Ranking minibinder variants against a Pacearchaeota TIR domain protein

The target was the CD-NTase-associated protein 12/Pycsar effector protein TIR domain-containing protein from Candidatus Pacearchaeota.

Target sequence: MKLYLAHKASEEDKNELSQEMKRVVGKLDDLGIGWYCTFLDENIREKTRKDYIGNTIETIKGVDGTLAIIKSEEKNEGLLIEVGLIVGMQKKLFLPIRKGVMKGRYVRLLADKIIEFNGIDDLVNKSGGIK

Starting 80-residue minibinder: SYTDAEVARASRRLNRFLRDASRRIKAAGSREAGRALELQQIVVEAARQNRGNRSSRDVLLDIAFFAMSNAESTMRRLGI

The two are predicted to dock like this:
Amino acid sequence: MKLYLAHKASEEDKNELSQEMKRVVGKLDDLGIGWYCTFLDENIREKTRKDYIGNTIETIKGVDGTLAIIKSEEKNEGLLIEVGLIVGMQKKLFLPIRKGVMKGRYVRLLADKIIEFNGIDDLVNKSGGIK
Amino acid sequence: SYTDAEVARASRRLNRFLRDASRRIKAAGSREAGRALELQQIVVEAARQNRGNRSSRDVLLDIAFFAMSNAESTMRRLGI
């Protein structure tokens, strides 16, 4: 199984986000789950600004599902579009949502599995249910 | 949330856009605009497939309008 990591990247602390994503993908590696994270791919990150749509569609076609991580109430159109694509392609949606975030209410109804978490350590510890 | 009348209006608007944009993109021969429209097409079909689940349908309709806005912006940037 291979998962696309969907997360908010804009206006985020790059060092903190990098450490969080490395923790998440490290857990996926331990579980034998393949992954792709655009943020951790420095070469494609530069090119994504010019061909975001093309890269997104092709990347999602090449995976079995999406791990869509929601950490705040902030609106993220890119994340929502990616959720729509994975659901529209009839692929799996795993939805880690920080406890107390209400904005994800309707997106929760699209998910195959919801993981409520309090910080990155809790998410990593709870990721054993991704199958 | 959408009433039944709002769903019908939303579906007509989304499908009209798809038809009109498809024609214009085909005439222009633009791969980039074609990919932006494909994104919107996928989400519109997802909303249709989920019309029996009102909550899921409504979320997918909202996402379909975000995708339509993205395709419109792409076409405008490319002069289509």

All structures and outcomes below were computed, so they are plausible predictions that no measurement has checked.

S55V/V59I, both on binder helix 3, was predicted to be deleterious relative to the starting design. Both mutations added hydrophobic bulk, but neither sequence could be placed reliably on the target, so no contacts explained the difference. The starting design remained the parent sequence, the one that further mutations were made on and compared with.

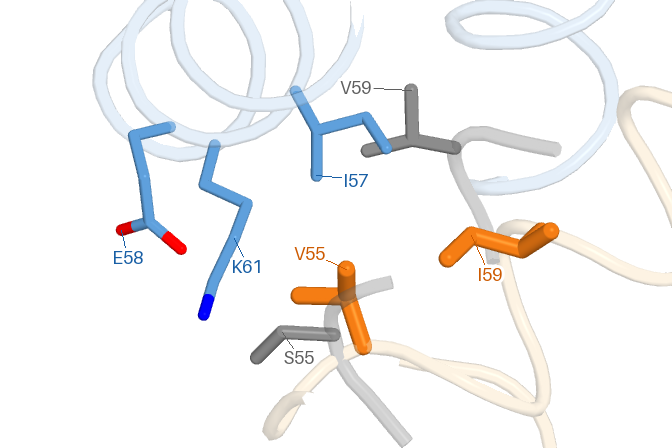
S55V and V59I near target I57, E58 and K61, with the old binder laid onto the new pose (old side chains gray, new ones orange, target residues blue). Each close-up shows one of several predicted models, with close polar atoms joined by dashes; only those that persist from model to model count as bonds in the text.

S55R/F66I was predicted to stabilize the complex and became the parent sequence. The binder now had a defined pose, with its R55 against target L109 and its I66 against target E77 and I81. The long stem of arginine can cover a leucine that serine may not reach, and isoleucine may fit where a phenyl ring is too broad. Either mutation could have been responsible.

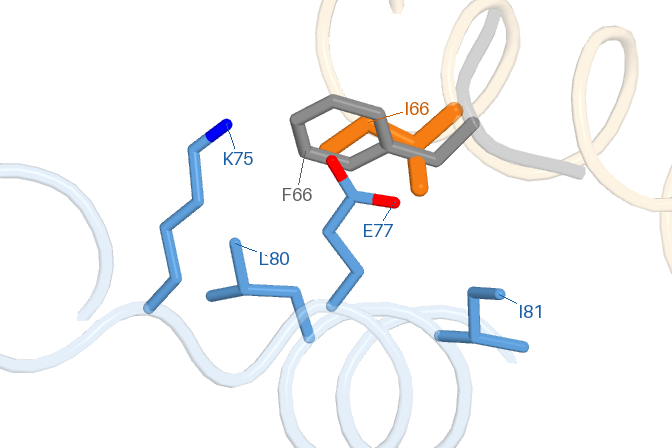
F66I with target K75, E77, L80 and I81.

R35N/I42V, on helix 2, was less likely to bind, by the model. In the parent sequence, R35 formed a salt bridge with target D51 and rested on G54, while binder I42 packed against target L85 and G88. The variant had no dependable pose. Losing the charge, trimming the hydrophobic side chain, or both could account for that.

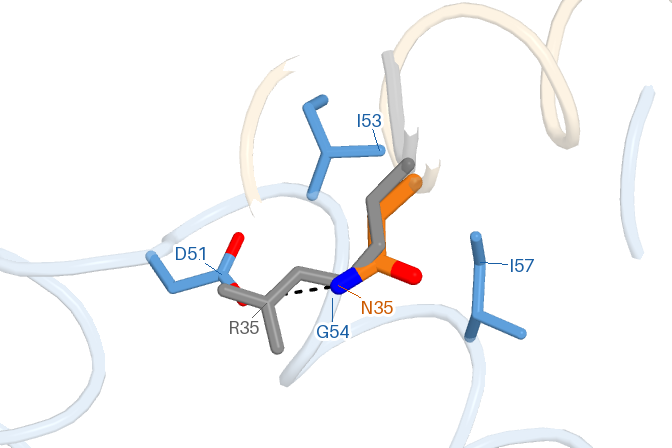
R35N with target D51, I53, G54 and I57.

R31H/I66Y was computed to be unfavorable. Binder R31 had only grazed target E58, whereas binder I66 sat against target E77 and I81, and the variant's placement was uncertain. Position 66 was the likelier cause, since the poorly placed starting design also had an aromatic ring there, but neither comparison isolated it.

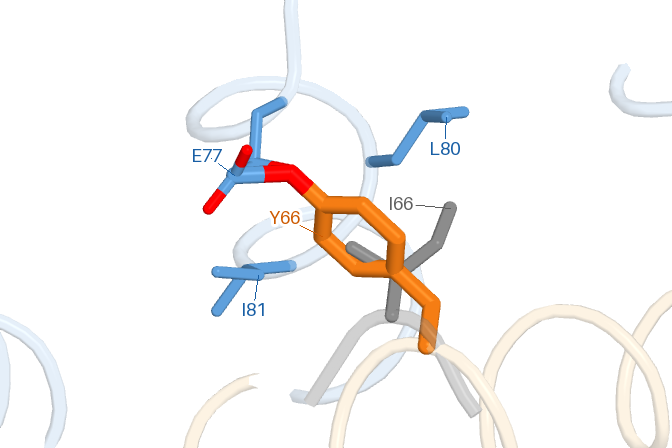
I66Y beside target E77, L80 and I81.

V43M/I63K was predicted to destabilize the complex severely. Binder V43 on helix 2 and I63 on helix 3 had converged on target G84, with I63 also touching target L80. A glycine leaves a shallow hollow on a helix that nonpolar side chains can fill. The variant lost its defined pose, plausibly because burying a lysine there was costly.

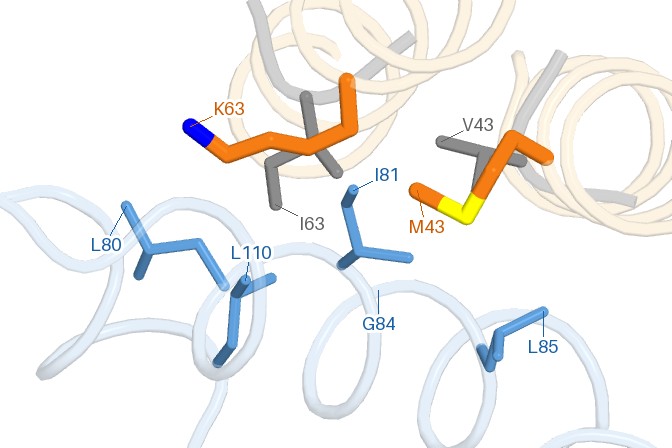
I63K and V43M with target L80, I81, G84, L85 and L110.

E38I/S56W was predicted to bind much more weakly. Binder E38 had lain across target I57 and paired with K61, a salt bridge that isoleucine cannot make. Binder S56 had only brushed target L109 and L110, and tryptophan may have been too bulky for that gap. Without a trustworthy pose for the variant, both explanations stayed tentative.

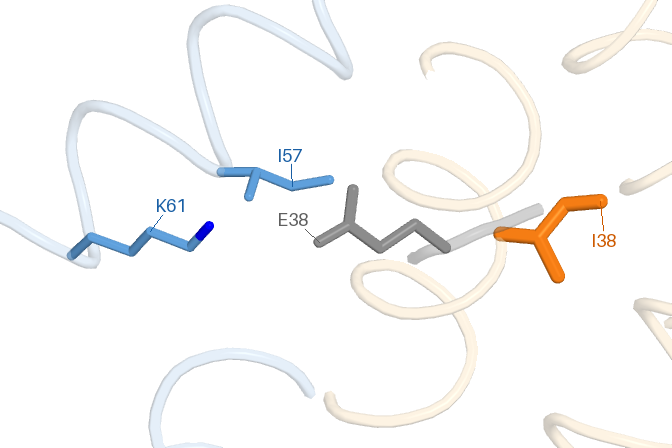
E38I with target I57 and K61, the variant overlaid on the parent's pose.

R35V/L60F came out as strongly deleterious in the prediction, with no clear binding mode. Valine could not keep the salt bridge from binder R35 to target D51. On helix 3, binder L60 had nestled against target V87 and L110, where a rigid phenyl ring may have fitted poorly despite being hydrophobic.

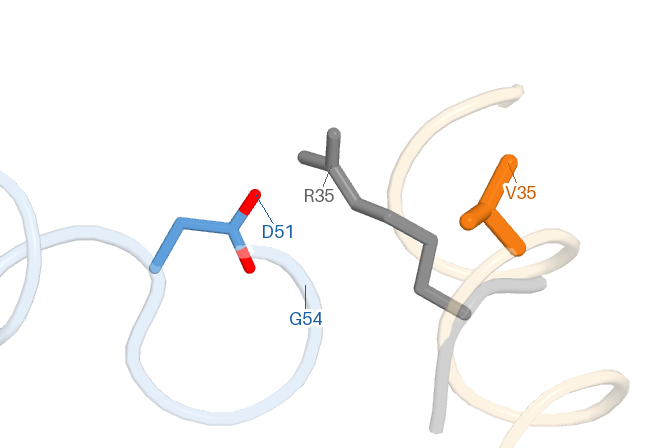
R35V with target D51 and G54, the variant overlaid on the parent's pose.

R55M/I66R was far less likely to bind, by the model, and could not be positioned with confidence. Methionine could in principle have preserved the packing of binder R55 on target L109. Arginine at 66 might look like a partner for target E77, but binder I66 had also covered target I81, and a long charged side chain probably did that job badly.

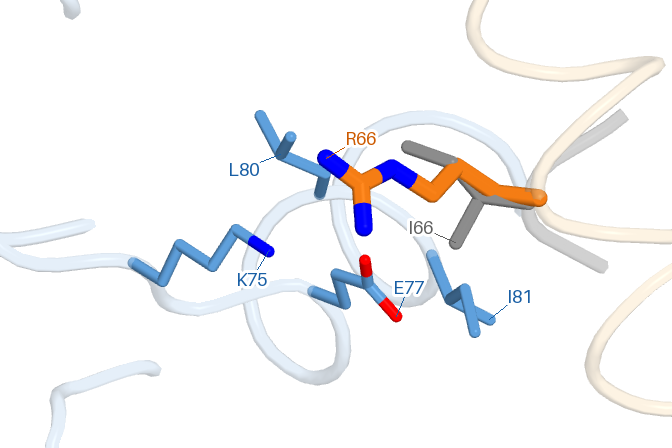
I66R with target K75, E77, L80 and I81, the variant superimposed on the parent's pose.

E38A/I42V was computed to be highly unfavorable and left the pose unresolved. Alanine removed the group that paired with target K61 and most of the side chain lying on I57, while valine offered less surface to target L85 and G88. I42V had also appeared in the milder setback with R35N, hinting that binder E38 was harder to spare than R35.

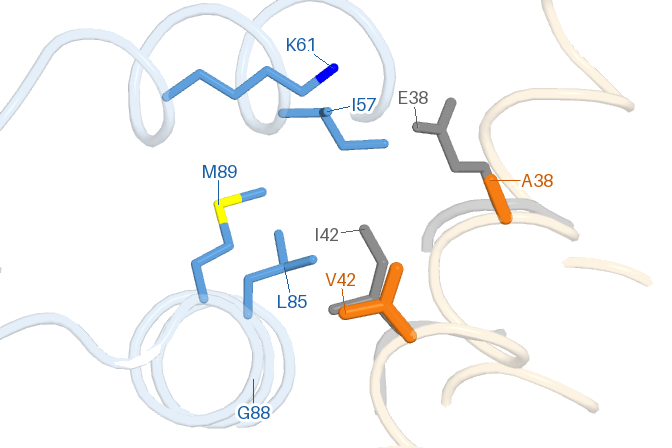
I42V and E38A with target I57, K61, L85, G88 and M89, shown on the parent's pose.

With L39V/A64I, the complex was predicted to be greatly destabilized. Binder L39 had reached from helix 2 into a hydrophobic patch of target I53, I81 and L85, which the shorter valine might not span. Binder A64 had no consistent target contact, although enlarging it could have disturbed the binder's own helix packing. No reliable pose emerged to distinguish these possibilities.

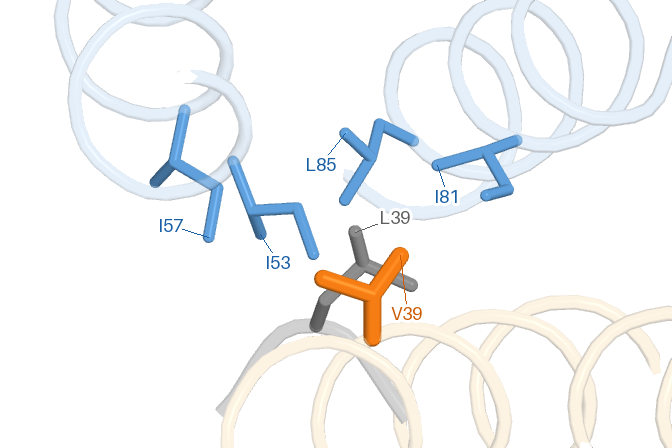
L39V among target I53, I57, I81 and L85.

A5D/V43A was predicted to bind far more weakly, and its position on the target was unclear. Binder A5, on helix 1, made no lasting contact with the target, while binder V43 covered target G84. Alanine probably left that hollow underfilled, though an effect of aspartate on the binder's fold could not be excluded.

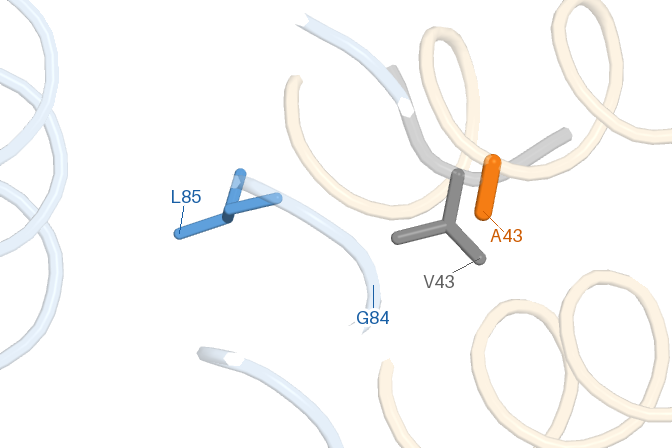
V43A with target G84 and L85, the variant overlaid on the parent's pose.

E32K/S56R was predicted to be strongly beneficial and became the new parent sequence. Binder residue 32 only skimmed target K50 before and after. At 56, the faint contact of serine gave way to an arginine that packed on target L109 and L110 and hydrogen bonded to the L109 backbone. That made S56R the more plausible contributor, although it was not tested alone. Binder R35 also gained packing on target I57 but came close to the like charge of K61.

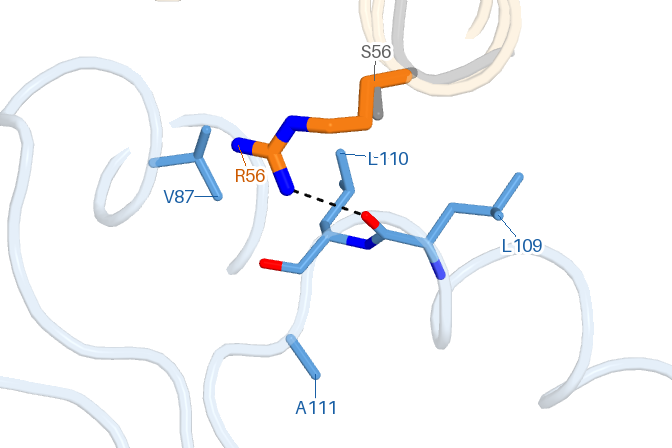
S56R with target V87, L109, L110 and A111.

I66E/N70D was computed to be very unfavorable. Binder I66 had packed on target E77, L80 and I81, and binder N70 on I81. In the variant the pose shifted: E66 packed on and hydrogen bonded to target Y106, and D70 had no steady partner. Helix 2 picked up contacts with target L80, G84 and G88, but binder R35 lost its packing and the salt bridge it had by then formed with target E58. Repulsion between the new carboxylates and target E77 may have driven the shift.

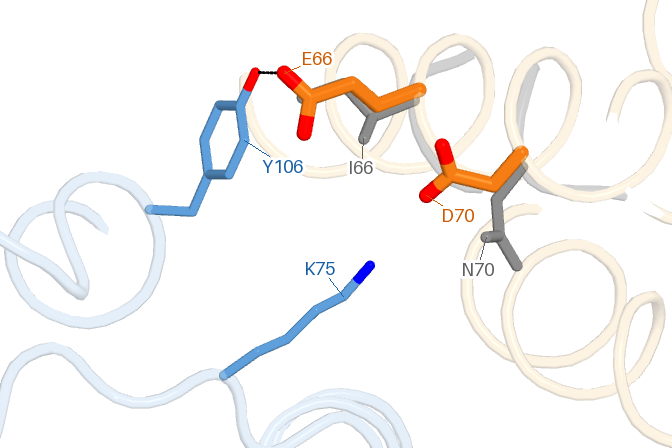
I66E and N70D with target K75 and Y106, the old binder laid onto the new pose.

Q49L/R56L made binding much less likely, by the model, and no convincing pose remained. Binder Q49 had hydrogen bonded to target Q90, and binder R56 to the backbone of target L109. Leucine side chains can do neither, suggesting that hydrophobic contact was not enough at one or both sites.

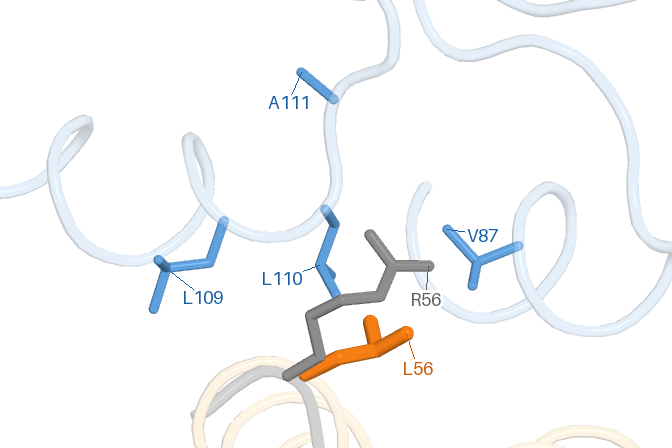
R56L with target V87, L109, L110 and A111, shown on the parent's pose.

R35S/V43I was predicted to bind more tightly and was carried forward as the parent sequence. Binder R35 had contacted target G54 and I57 and paired with E58, but it also sat near the positive K61. Serine instead hydrogen bonded to target D51 and touched I53. Binder I43 covered target G84 as valine had. Relief of charge repulsion, the new hydrogen bond or a snugger fit over the glycine could each have helped.

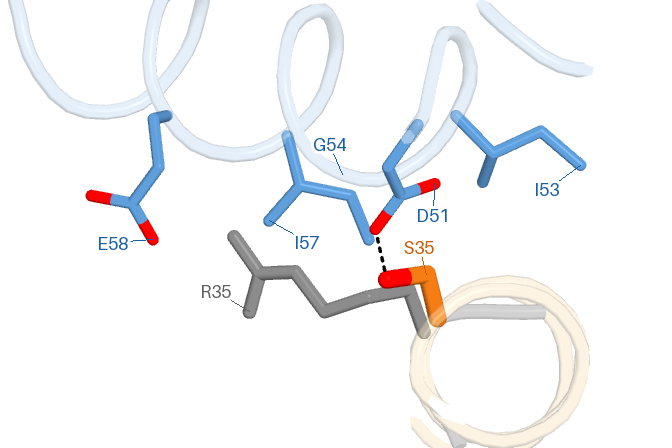
R35S with target D51, I53, G54, I57 and E58.

I43Y/N70W was predicted to destabilize the complex markedly. Binder Y43 spread beyond target G84 to I81 and L85 and hydrogen bonded to the I81 backbone. Binder W70 packed on target I53, E77 and I81 and hydrogen bonded to E77, where asparagine had hardly reached I53. However, binder R56 lost its packing on target L109, as did binder I63 on target G84. The large rings seemed to gain local contacts by wedging helix 3 out of place.

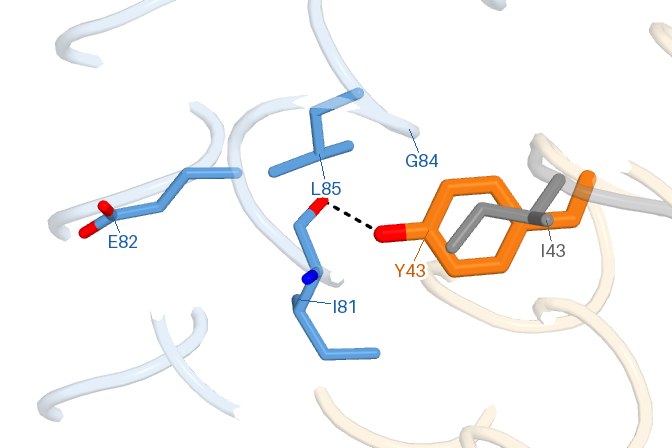
I43Y with target I81, E82, G84 and L85.

K32R/L60M was predicted to be neutral, so the parent sequence stayed. Binder K32 had rested on target K50; arginine added packing on D51 and hydrogen bonds to the target backbone at R49 and K50. Binder M60 kept leucine's contacts with target V87 and L110 and also reached G84. The flexible methionine appeared to be tolerated, but the extra contacts brought no evident advantage.

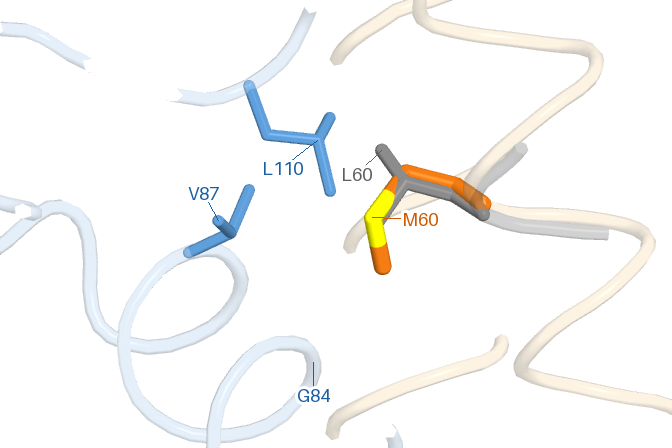
L60M with target G84, V87 and L110.

K32H/A46N was predicted to be highly deleterious. Binder H32 traded target K50 for D51, Y52 and I53, hydrogen bonding to D51. Binder A46 had scarcely met target G88, whereas asparagine pressed on V87 and G88. Meanwhile binder L60 lost target V87, and binder R56 its packing on target L109. Crowding by a larger polar residue at 46 was one reasonable explanation, though the histidine may have contributed.

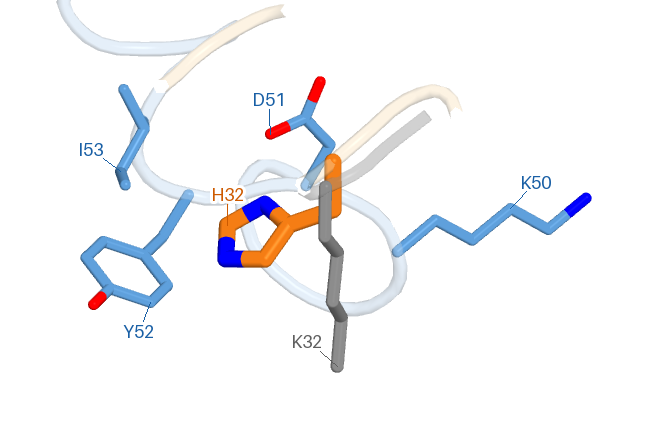
K32H with target K50, D51, Y52 and I53.

Q49R/V59A was about as likely to bind as the parent sequence, by the model, and was not kept. Binder R49 replaced the hydrogen bond to target Q90 with one to the G88 backbone, while still lying against Q90. Binder A59 retained target Y106 and L110 but lost L109. Both positions may have had some latitude, or a gain and a loss may have cancelled.

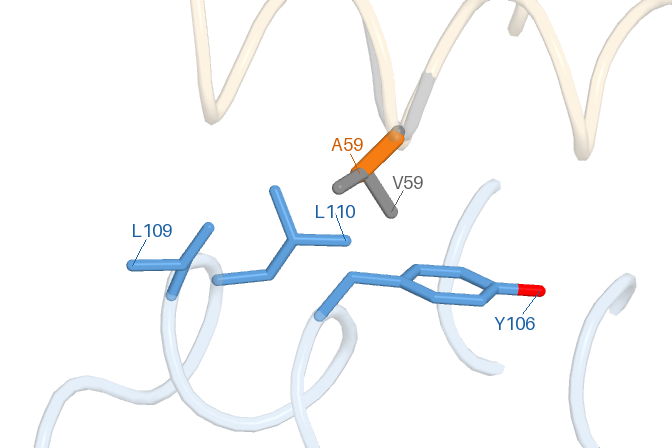
V59A with target Y106, L109 and L110.

The best design overall carried E32K/R35S/V43I/S55R/S56R/F66I. It had a confidently modelled interface and was predicted to be far more likely to bind than the start.

Its sequence: SYTDAEVARASRRLNRFLRDASRRIKAAGSRKAGSALELQQIIVEAARQNRGNRRRRDVLLDIAFIAMSNAESTMRRLGI

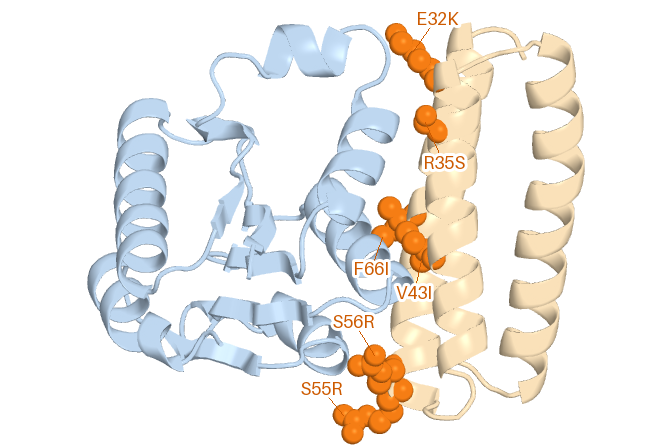
The whole final complex, with the target pale blue, the binder pale orange and side chains that differ from the start as orange spheres.

Against this target, the predictions favored a central face of medium-sized aliphatic side chains on binder helices 2 and 3. Binder L39 and I42 covered target I53, I81, L85 and G88, binder I43 and I63 closed over target G84, binder V59 and L60 met the patch around target L110, and binder I66 lay on target E77 and I81.

Around that core, they favored polar side chains with specific partners: binder S35 with target D51, binder E38 with target K61, and a hydrogen bond donor at binder position 49 near target Q90. Arginines at binder positions 55 and 56 packed on target L109, with R56 also bonding to its backbone. Lysine or arginine suited binder position 32.

Because mutations came in pairs, the things to avoid were inferences. The predictions disfavored variants with charges at binder positions 63 or 66, aromatic rings at 43, 56, 60, 66 or 70, shortened side chains at 38, 39, 42 or 43, or asparagine in place of the small A46. Added contacts did not pay when they came at the expense of existing packing along helix 3.